Minibinder variants against 8-oxo-dGTP diphosphatase from Myroides

Target sequence: MLKVCCAIIEHQDKILVAQRSETMLLPLQWEFPGGKLEVGETVEECIVREIKEELVMDIAVVKPLTPVVHHYDTFSLELIPFVCSCKSVHFERKEHKNIVWSDKQRLMDFEWAAADIPIVQEYLKLCN

Starting binder, the first template: MSKEELERAFSEAYEKFKEKFRDQPQYIEQAYIFRRQFEEMIEKGEYDKAEKAIKQVILFFHYR

Folding the sequences together gives this model.
């Protein structure tokens, strides 16, 4: 079971969403940014570390959402989401093709990676 | 892809992943499992199957 943490980063009612590059597997699909859990860290430490590495952004964990289990042909994924906050909207785009701040009403307009879809749906239900 | 092309593609992704996660036993153990599965397909001449397996392994190595 591969464990990956991801962040729903909120600032002033907007949500940061990231597009995978053409050279990645699942090319051009959209995702909440994050990365693989490593030995010696908590899931919350993982997401803070990953967002700093990928976007050079300081975030704080607000609350967890429901983990998603997704099955690929050769492995299974547990995607572990957190709602996060940030003080600054500044980021550096390193590996993603695009990064945008989206309105909540437009979140379902993105072509999401399959594992992220239940997370988007849960997040939007909480906002109602 | 030829046998040699498949072996090169797998080795490049595998070595990069092992270096990145050298201190993560759970990821190293999974990489060894993928390597053994790949080598078995090559020995049996199952190159189409090996090519599909490489894509899934690369997805695992670089998921997010």
């Amino acid at each position: 079971m591969l464990k990956v943490c991801c962040a729903i980063i909120e600032h002033q009612d907007k949500i940061l969403v990231a597009q995978r590059s053409e050279t990645m597997l699942l090319p051009l699909q959209w995702e909440f940014p994050g990365g693989k859990l490593e030995v010696g860290e908590t899931v919350e430490e993982c997401i803070v570390r990953e967002i700093k590495e990928e976007l050079v952004m300081d975030i704080a964990v607000v609350k967890p959402l429901t983990p998603v289990v997704h099955h690929y042909d050769t492995f299974s994924l547990e995607l572990i989401p957190f709602v996060c906050s940030c003080k600054s909207v500044h980021f550096e785009r390193k590996e993603h093709k695009n990064i945008v701040w989206s309105d909540k009403q437009r979140l379902m307009d993105f072509e999401w990676a399959a594992a992220d879809i239940p997370i988007v749906q849960e997040y939007l239900k909480l906002c109602n | 892809m030829s046998k040699e092309e498949l072996e090169r593609a797998f080795s490049e992704a595998y070595e990069k992943f092992k270096e990145k996660f050298r201190d993560q036993p759970q990821y190293i153990e999974q990489a060894y499992i993928f390597r053994r599965q790949f080598e078995e397909m090559i020995e049996k001449g199952e190159y189409d199957k090996a090519e599909k397996a490489i894509k899934q392994v690369i997805l695992f190595f670089h998921y997010r």

All structures and outcomes here are computed predictions, with no laboratory measurement behind them.

1. Q: Binder Phe21 rests against target Lys36, and binder Phe60 against target Leu2 and Phe75. What does tyrosine in place of each do? A: The modelled interaction gets stronger, and this variant becomes the template. Tyr21 also reaches target Glu38, while Tyr60 keeps the old contacts. The added reach may explain the gain, though neither mutation is tested alone.

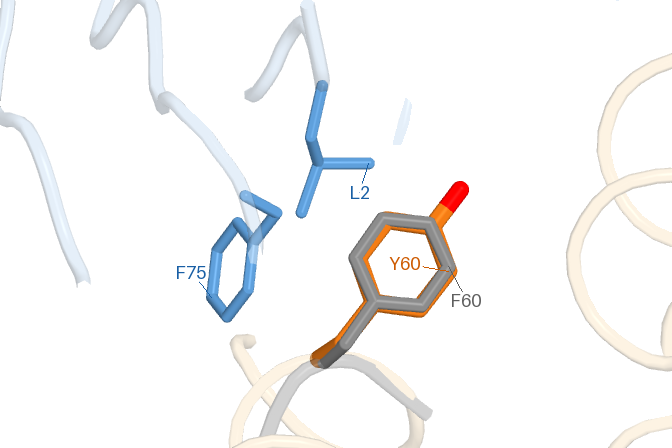
Tyrosine in place of Phe60 near target Leu2 and Phe75, with the old side chain gray, the new one orange and target residues blue. These views use one predicted model apiece and draw its polar contacts as dashes; only those that persist from model to model count as bonds in the text.

2. Q: Binder Gln24 contacts target Glu38 and Val39, Tyr60 meets target Leu2 and Phe75, and His62 grazes target Arg20 and Lys36. What follows from asparagine in place of both Gln24 and His62, with phenylalanine in place of Tyr60? A: Computed binding is about the same, so the template stays. Contacts hardly change, suggesting that the hydroxyl of Tyr60 matters little.

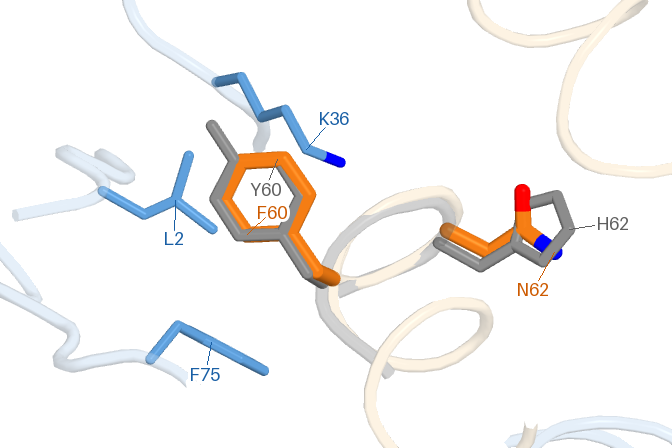
Phenylalanine in place of Tyr60 and asparagine in place of His62, with target Leu2, Lys36 and Phe75.

3. Q: Binder Gln56 touches target Asp73 and Thr74, the Phe61 backbone hydrogen-bonds to target Lys36, and His62 brushes target Arg20 and Lys36. What about glutamate in place of Gln56, lysine in place of Phe61 and aspartate in place of His62? A: Together they are predicted to strengthen binding, and all are carried forward. Glu56 adds hydrogen bonds to target Thr74 and packing against target Tyr72 and Phe75, which may outweigh repulsion from target Asp73. Lys61 and Asp62 keep the earlier contacts, but the credit cannot be divided.

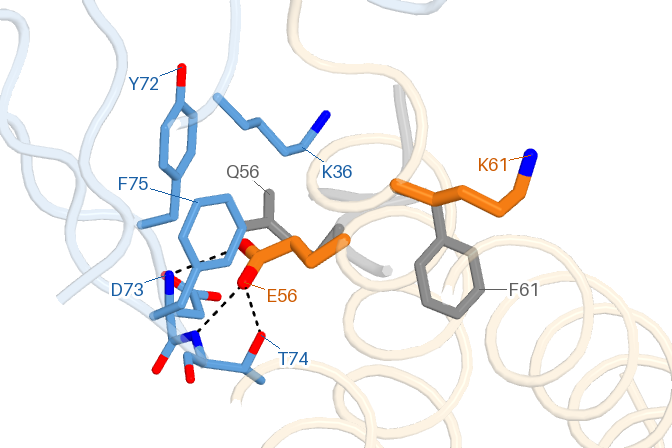
Glutamate in place of Gln56 and lysine in place of Phe61, with target Lys36 and Tyr72 through Phe75.

4. Q: Binder Gln37 skims target Thr74, Glu56 holds the target loop from Tyr72 to Phe75, and Asp62 grazes target Arg20 and Lys36. How do histidine in place of Gln37, tyrosine in place of Glu56 and tryptophan in place of Asp62 fare? A: Computed binding drops sharply, and the template is retained. No reliable bound structure emerges, so disrupted hydrogen bonding to that loop is only a possible cause.

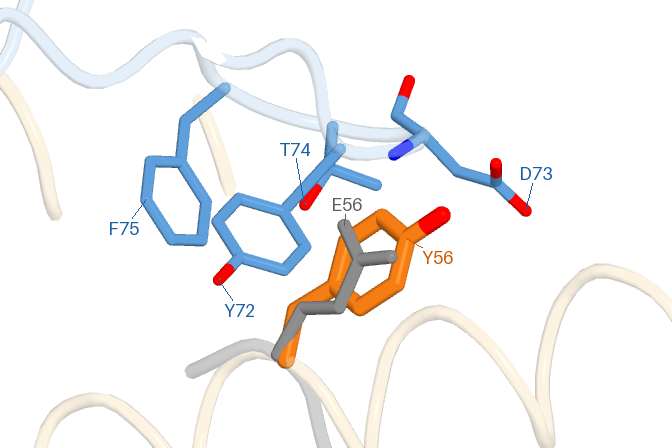
Tyrosine in place of Glu56, overlaid on the template's pose beside target Tyr72 through Phe75.

5. Q: Binder Lys52 forms a salt bridge with target Asp73, and Ala53 just reaches target Thr74. What happens with tyrosine in place of Lys52 and leucine in place of Ala53? A: The modelled interaction gets much weaker, and neither is kept. The binder cannot be placed with confidence; perhaps the bulkier side chains crowd the target loop.

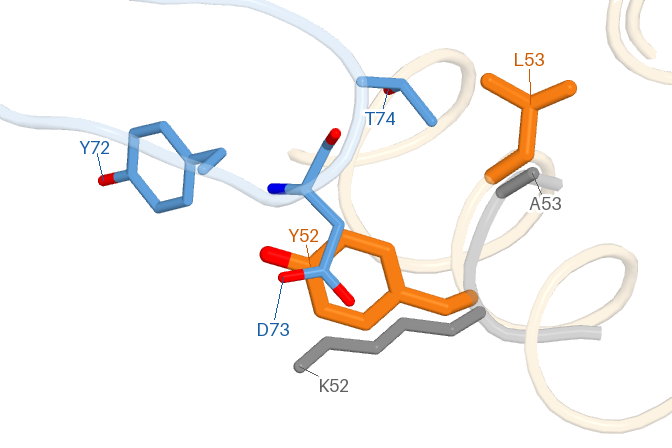
Tyrosine in place of Lys52 and leucine in place of Ala53, overlaid on the template's pose near target Tyr72, Asp73 and Thr74.

6. Q: Binder Ala53 borders the target loop that Glu56 holds, while Leu59 nestles among target Leu25, Leu26, Tyr72 and Phe75. What comes of leucine in place of Ala53, tyrosine in place of Glu56 and methionine in place of Leu59? A: This step is predicted to weaken binding greatly and is set aside. Its docking is uncertain, though excess bulk beside the loop is again plausible.

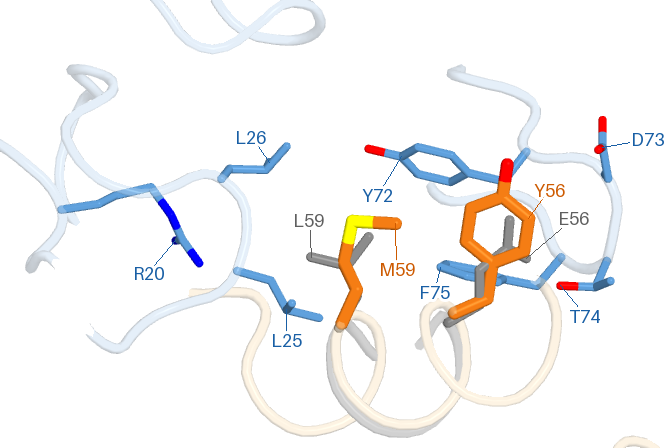
Tyrosine in place of Glu56 and methionine in place of Leu59, with target Leu25, Leu26 and Tyr72 through Phe75.

7. Q: Binder Gln26 lightly touches target Leu37 through Val39, and Glu56 hydrogen-bonds to target Asp73 and Thr74. What do glutamate in place of Gln26 and glutamine in place of Glu56 do? A: Computed binding goes far down, and the template stands. Gln56 lacks the hydrogen bonds to target Thr74, binder Lys52 loses its salt bridge, and Glu26 makes no lasting contact. A looser hold on the loop is a likely contributor.

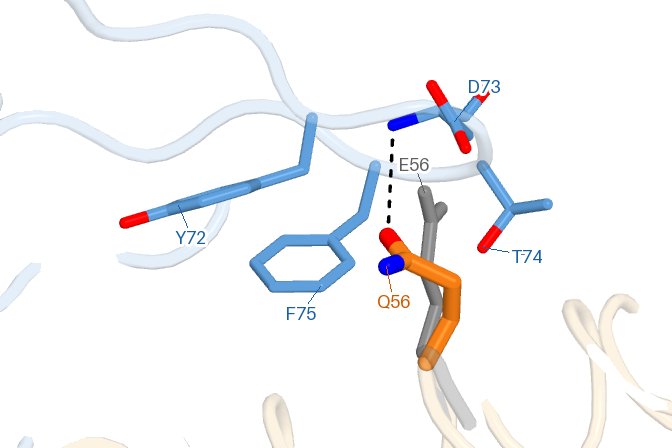
Glutamine in place of Glu56, beside target Tyr72 through Phe75.

8. Q: Binder Tyr63 hydrogen-bonds to target Arg20 and Tyr72, and Arg64 forms salt bridges with target Glu31 and Asp116. What about leucine in place of Tyr63 and tyrosine in place of Arg64? A: The modelled interaction is essentially unchanged, and the template stays. Leu63 meets target Lys36 and Phe75, while Tyr64 lies against target Val4, Glu31, Gly35 and Leu79 and hydrogen-bonds to target Asp116. These contacts may offset those lost.

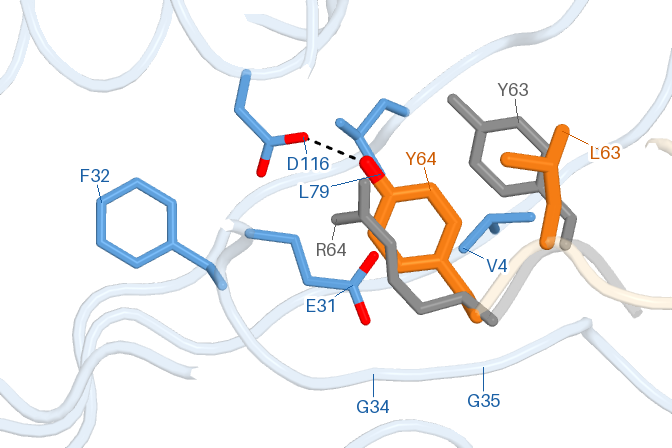
Leucine in place of Tyr63 and tyrosine in place of Arg64, with target Val4, Glu31, Leu79 and Asp116.

9. Q: Binder Phe34 leans on target Thr74 and Phe75. What is the effect of methionine in place of Phe34? A: Computed binding goes down, so phenylalanine remains. Met34 scarcely reaches either residue, suggesting that a broad, rigid ring covers this surface better than a flexible chain.

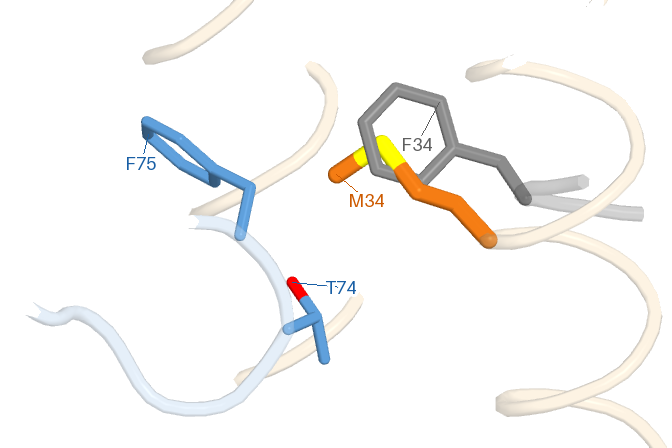
Methionine in place of Phe34, beside target Thr74 and Phe75.

10. Q: Binder Arg64 pairs with target Glu31 and Asp116. What does tyrosine in place of Arg64 do alone? A: It is predicted to weaken binding and is not adopted. Tyr64 fills the same site and keeps a hydrogen bond to the target Phe32 backbone, but the salt bridges vanish, probably causing the loss. In step 8, Leu63 apparently helps compensate.

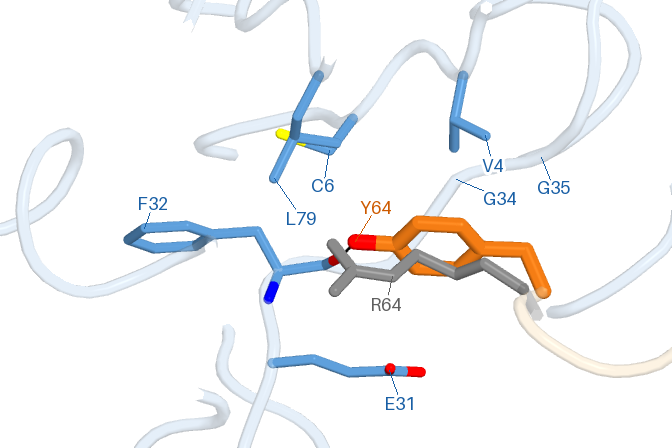
Tyrosine in place of Arg64, among target Val4, Glu31, Phe32 and Leu79.

11. Q: Binder Phe34 covers target Thr74 and Phe75, Lys52 pairs with target Asp73, and Arg64 with target Glu31 and Asp116. What follows from threonine in place of Phe34, asparagine in place of Lys52 and tryptophan in place of Arg64? A: The modelled interaction becomes far weaker, and all are dropped. There is no dependable structure to inspect, but steps 9 and 10 suggest that losing Phe34 and Arg64 contributes.

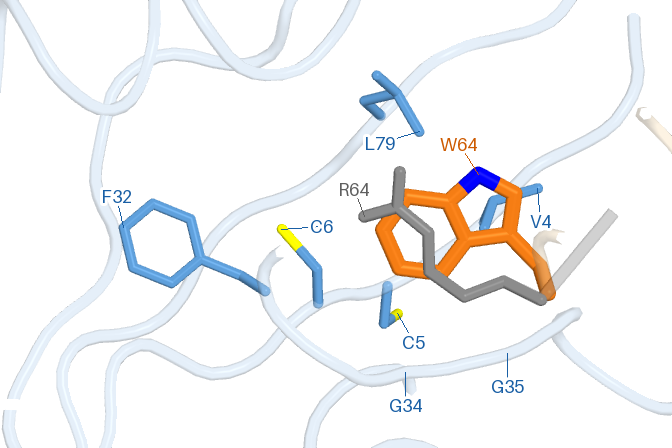
Tryptophan in place of Arg64, among target Val4, Cys6, Phe32 and Leu79.

12. Q: Binder Gln24 touches target Glu38, Tyr27 meets target Leu2 and hydrogen-bonds to the target Leu37 backbone, and Ala53 grazes target Thr74. How do glycine in place of Gln24 and phenylalanine in place of both Tyr27 and Ala53 fare? A: Computed binding falls steeply, leaving the template as it is. The binder's placement is unresolved. Removing the Tyr27 hydroxyl or enlarging position 53 could be responsible.

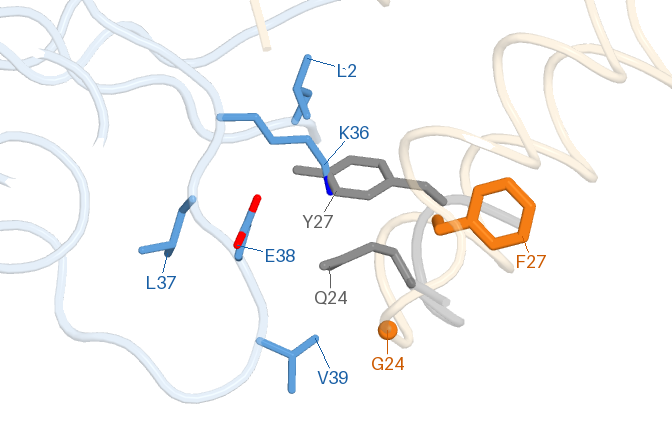
Phenylalanine in place of Tyr27 and glycine in place of Gln24, with target Leu2 and Lys36 through Val39.

13. Q: Binder Lys52 lies against target Asp73 in a salt bridge. What happens with glycine in place of Lys52? A: Computed binding goes up, and this variant becomes the template. Gly52 has no consistent contact with the target, so the contacts do not explain the gain. The salt bridge appears dispensable.

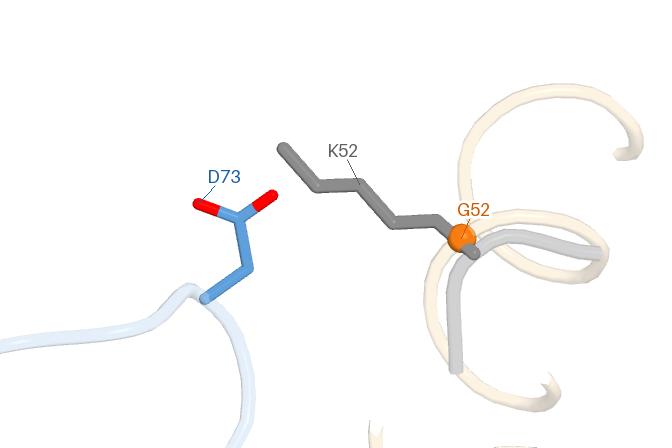
Glycine in place of Lys52, near target Asp73.

14. Q: Binder Gln37 skims target Thr74, and Glu56 hydrogen-bonds to target Asp73 and Thr74. What comes of histidine in place of Gln37 and valine in place of Glu56? A: The pair is predicted to weaken binding severely and is discarded. No trustworthy complex results, but valine's side chain cannot form hydrogen bonds, which may leave the target loop unengaged.

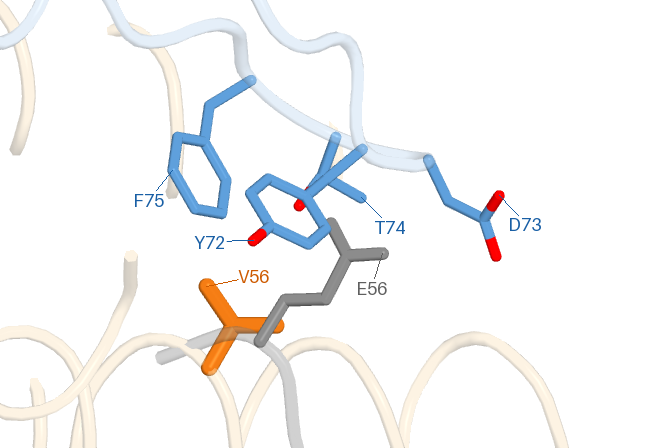
Valine in place of Glu56, beside target Tyr72 through Phe75.

15. Q: Binder Glu56 spans target Tyr72 through Phe75, Ile58 rests on target Leu25, and the Lys61 backbone hydrogen-bonds to target Lys36. What about asparagine in place of Glu56, tyrosine in place of Ile58 and tryptophan in place of Lys61? A: The modelled interaction weakens greatly, so the template holds. Asn56 still hydrogen-bonds to target Thr74 but no longer to the loop's backbone, Tyr58 hardly meets target Leu25, and Trp61 keeps the backbone bond. Shorter reach at 56 and poorer packing at 58 may both contribute.

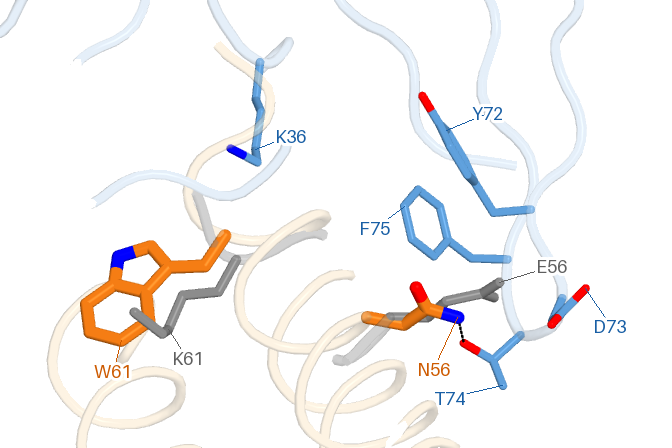
Asparagine in place of Glu56 and tryptophan in place of Lys61, with target Lys36 and Tyr72 through Phe75.

16. Q: Binder Leu59 sits among target Leu25, Leu26, Tyr72 and Phe75. What does tryptophan in place of Leu59 do? A: Computed binding goes down by a wide margin, and leucine stays. Trp59 touches the same residues, but binder Tyr63 loses its hydrogen bonds to target Arg20 and Tyr72 and its packing against the latter. The large ring probably displaces this neighbor.

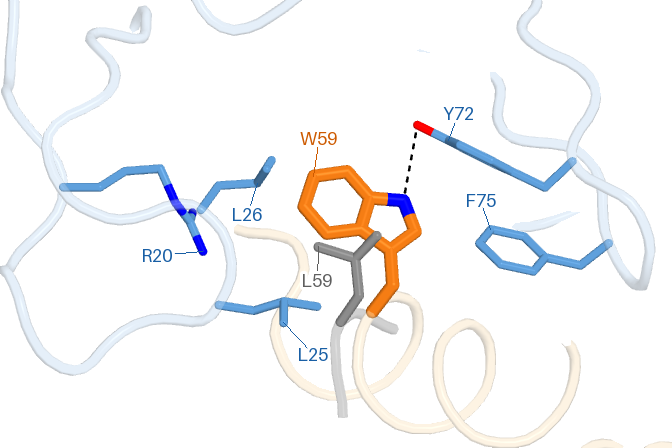
Tryptophan in place of Leu59, with target Arg20, Leu25, Leu26, Tyr72 and Phe75.

17. Q: Binder Ala31 and Asp48 have no persistent target contacts, and Asp62 brushes target Arg20 and Lys36. What follows from leucine in place of Ala31, glutamate in place of Asp48 and asparagine in place of Asp62? A: The modelled interaction gets weaker, and none is kept. The contacts are unchanged and offer no explanation, although losing a negative charge near these basic target residues might matter.

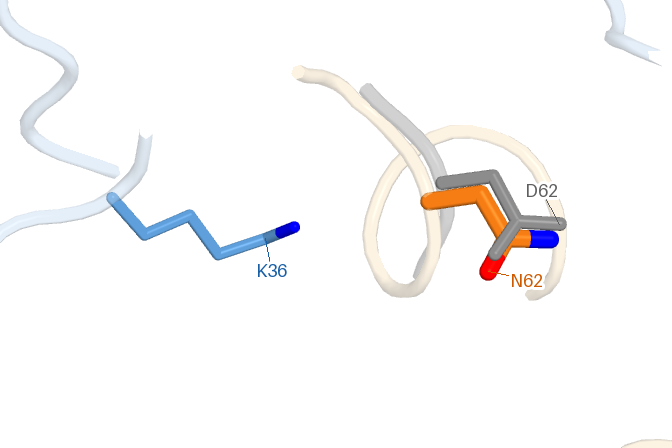
Asparagine in place of Asp62, near target Lys36.

18. Q: Binder Glu56, Leu59 and Tyr60 all touch target Phe75, and respectively target Thr74, Leu25 and Leu2. How do isoleucine in place of both Glu56 and Leu59 and asparagine in place of Tyr60 fare? A: They are predicted to weaken binding drastically, and the template is retained. The bound arrangement is uncertain; losing hydrogen bonds and hydrophobic packing together is a plausible cause.

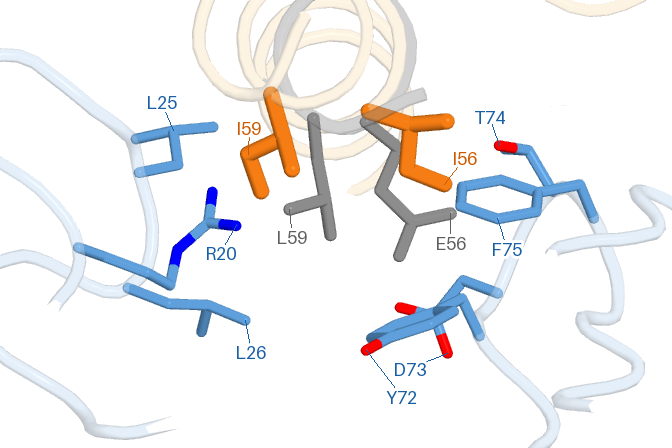
Isoleucine in place of both Glu56 and Leu59, overlaid on the template's pose near target Leu25, Leu26 and Tyr72 through Phe75.

The best design comes from step 13 and carries Tyr21, Gly52, Glu56, Tyr60, Lys61 and Asp62. Its interface is confidently modelled, and its predicted binding is far stronger than that of the starting binder.

Final sequence: MSKEELERAFSEAYEKFKEKYRDQPQYIEQAYIFRRQFEEMIEKGEYDKAEGAIKEVILYKDYR

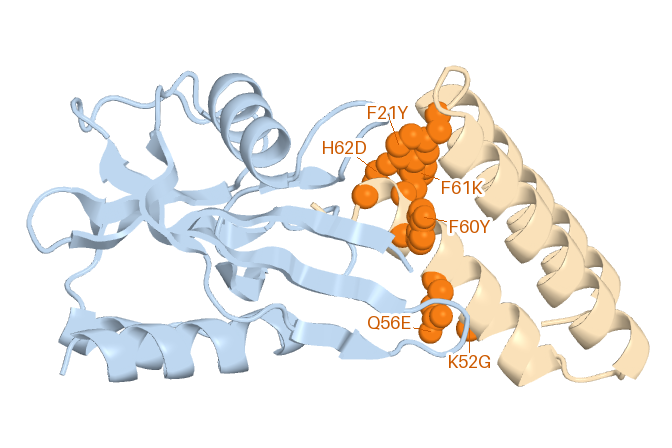
The final complex, with the target pale blue, the binder pale orange and side chains that differ from the start as orange spheres.

The predictions favor a binder whose third helix and tail carry most of the interface. Glutamate at 56 hydrogen-bonds to target Asp73 and Thr74, leucine at 59 fits the hydrophobic patch around target Leu25 and Phe75, and arginine at 64 pairs with target Glu31 and Asp116. Phenylalanine suits position 34, and either phenylalanine or tyrosine seems to serve at 60. Binder Tyr21, Tyr27, Ile58 and Tyr63 add supporting contacts, while position 61 acts through its backbone. At 52, glycine is preferred to lysine.

The clearest things to avoid are tryptophan at 59, methionine at 34 and tyrosine alone at 64. Computed binding also falls greatly whenever Glu56 is replaced or Ala53 is enlarged, although those mutations always come with others.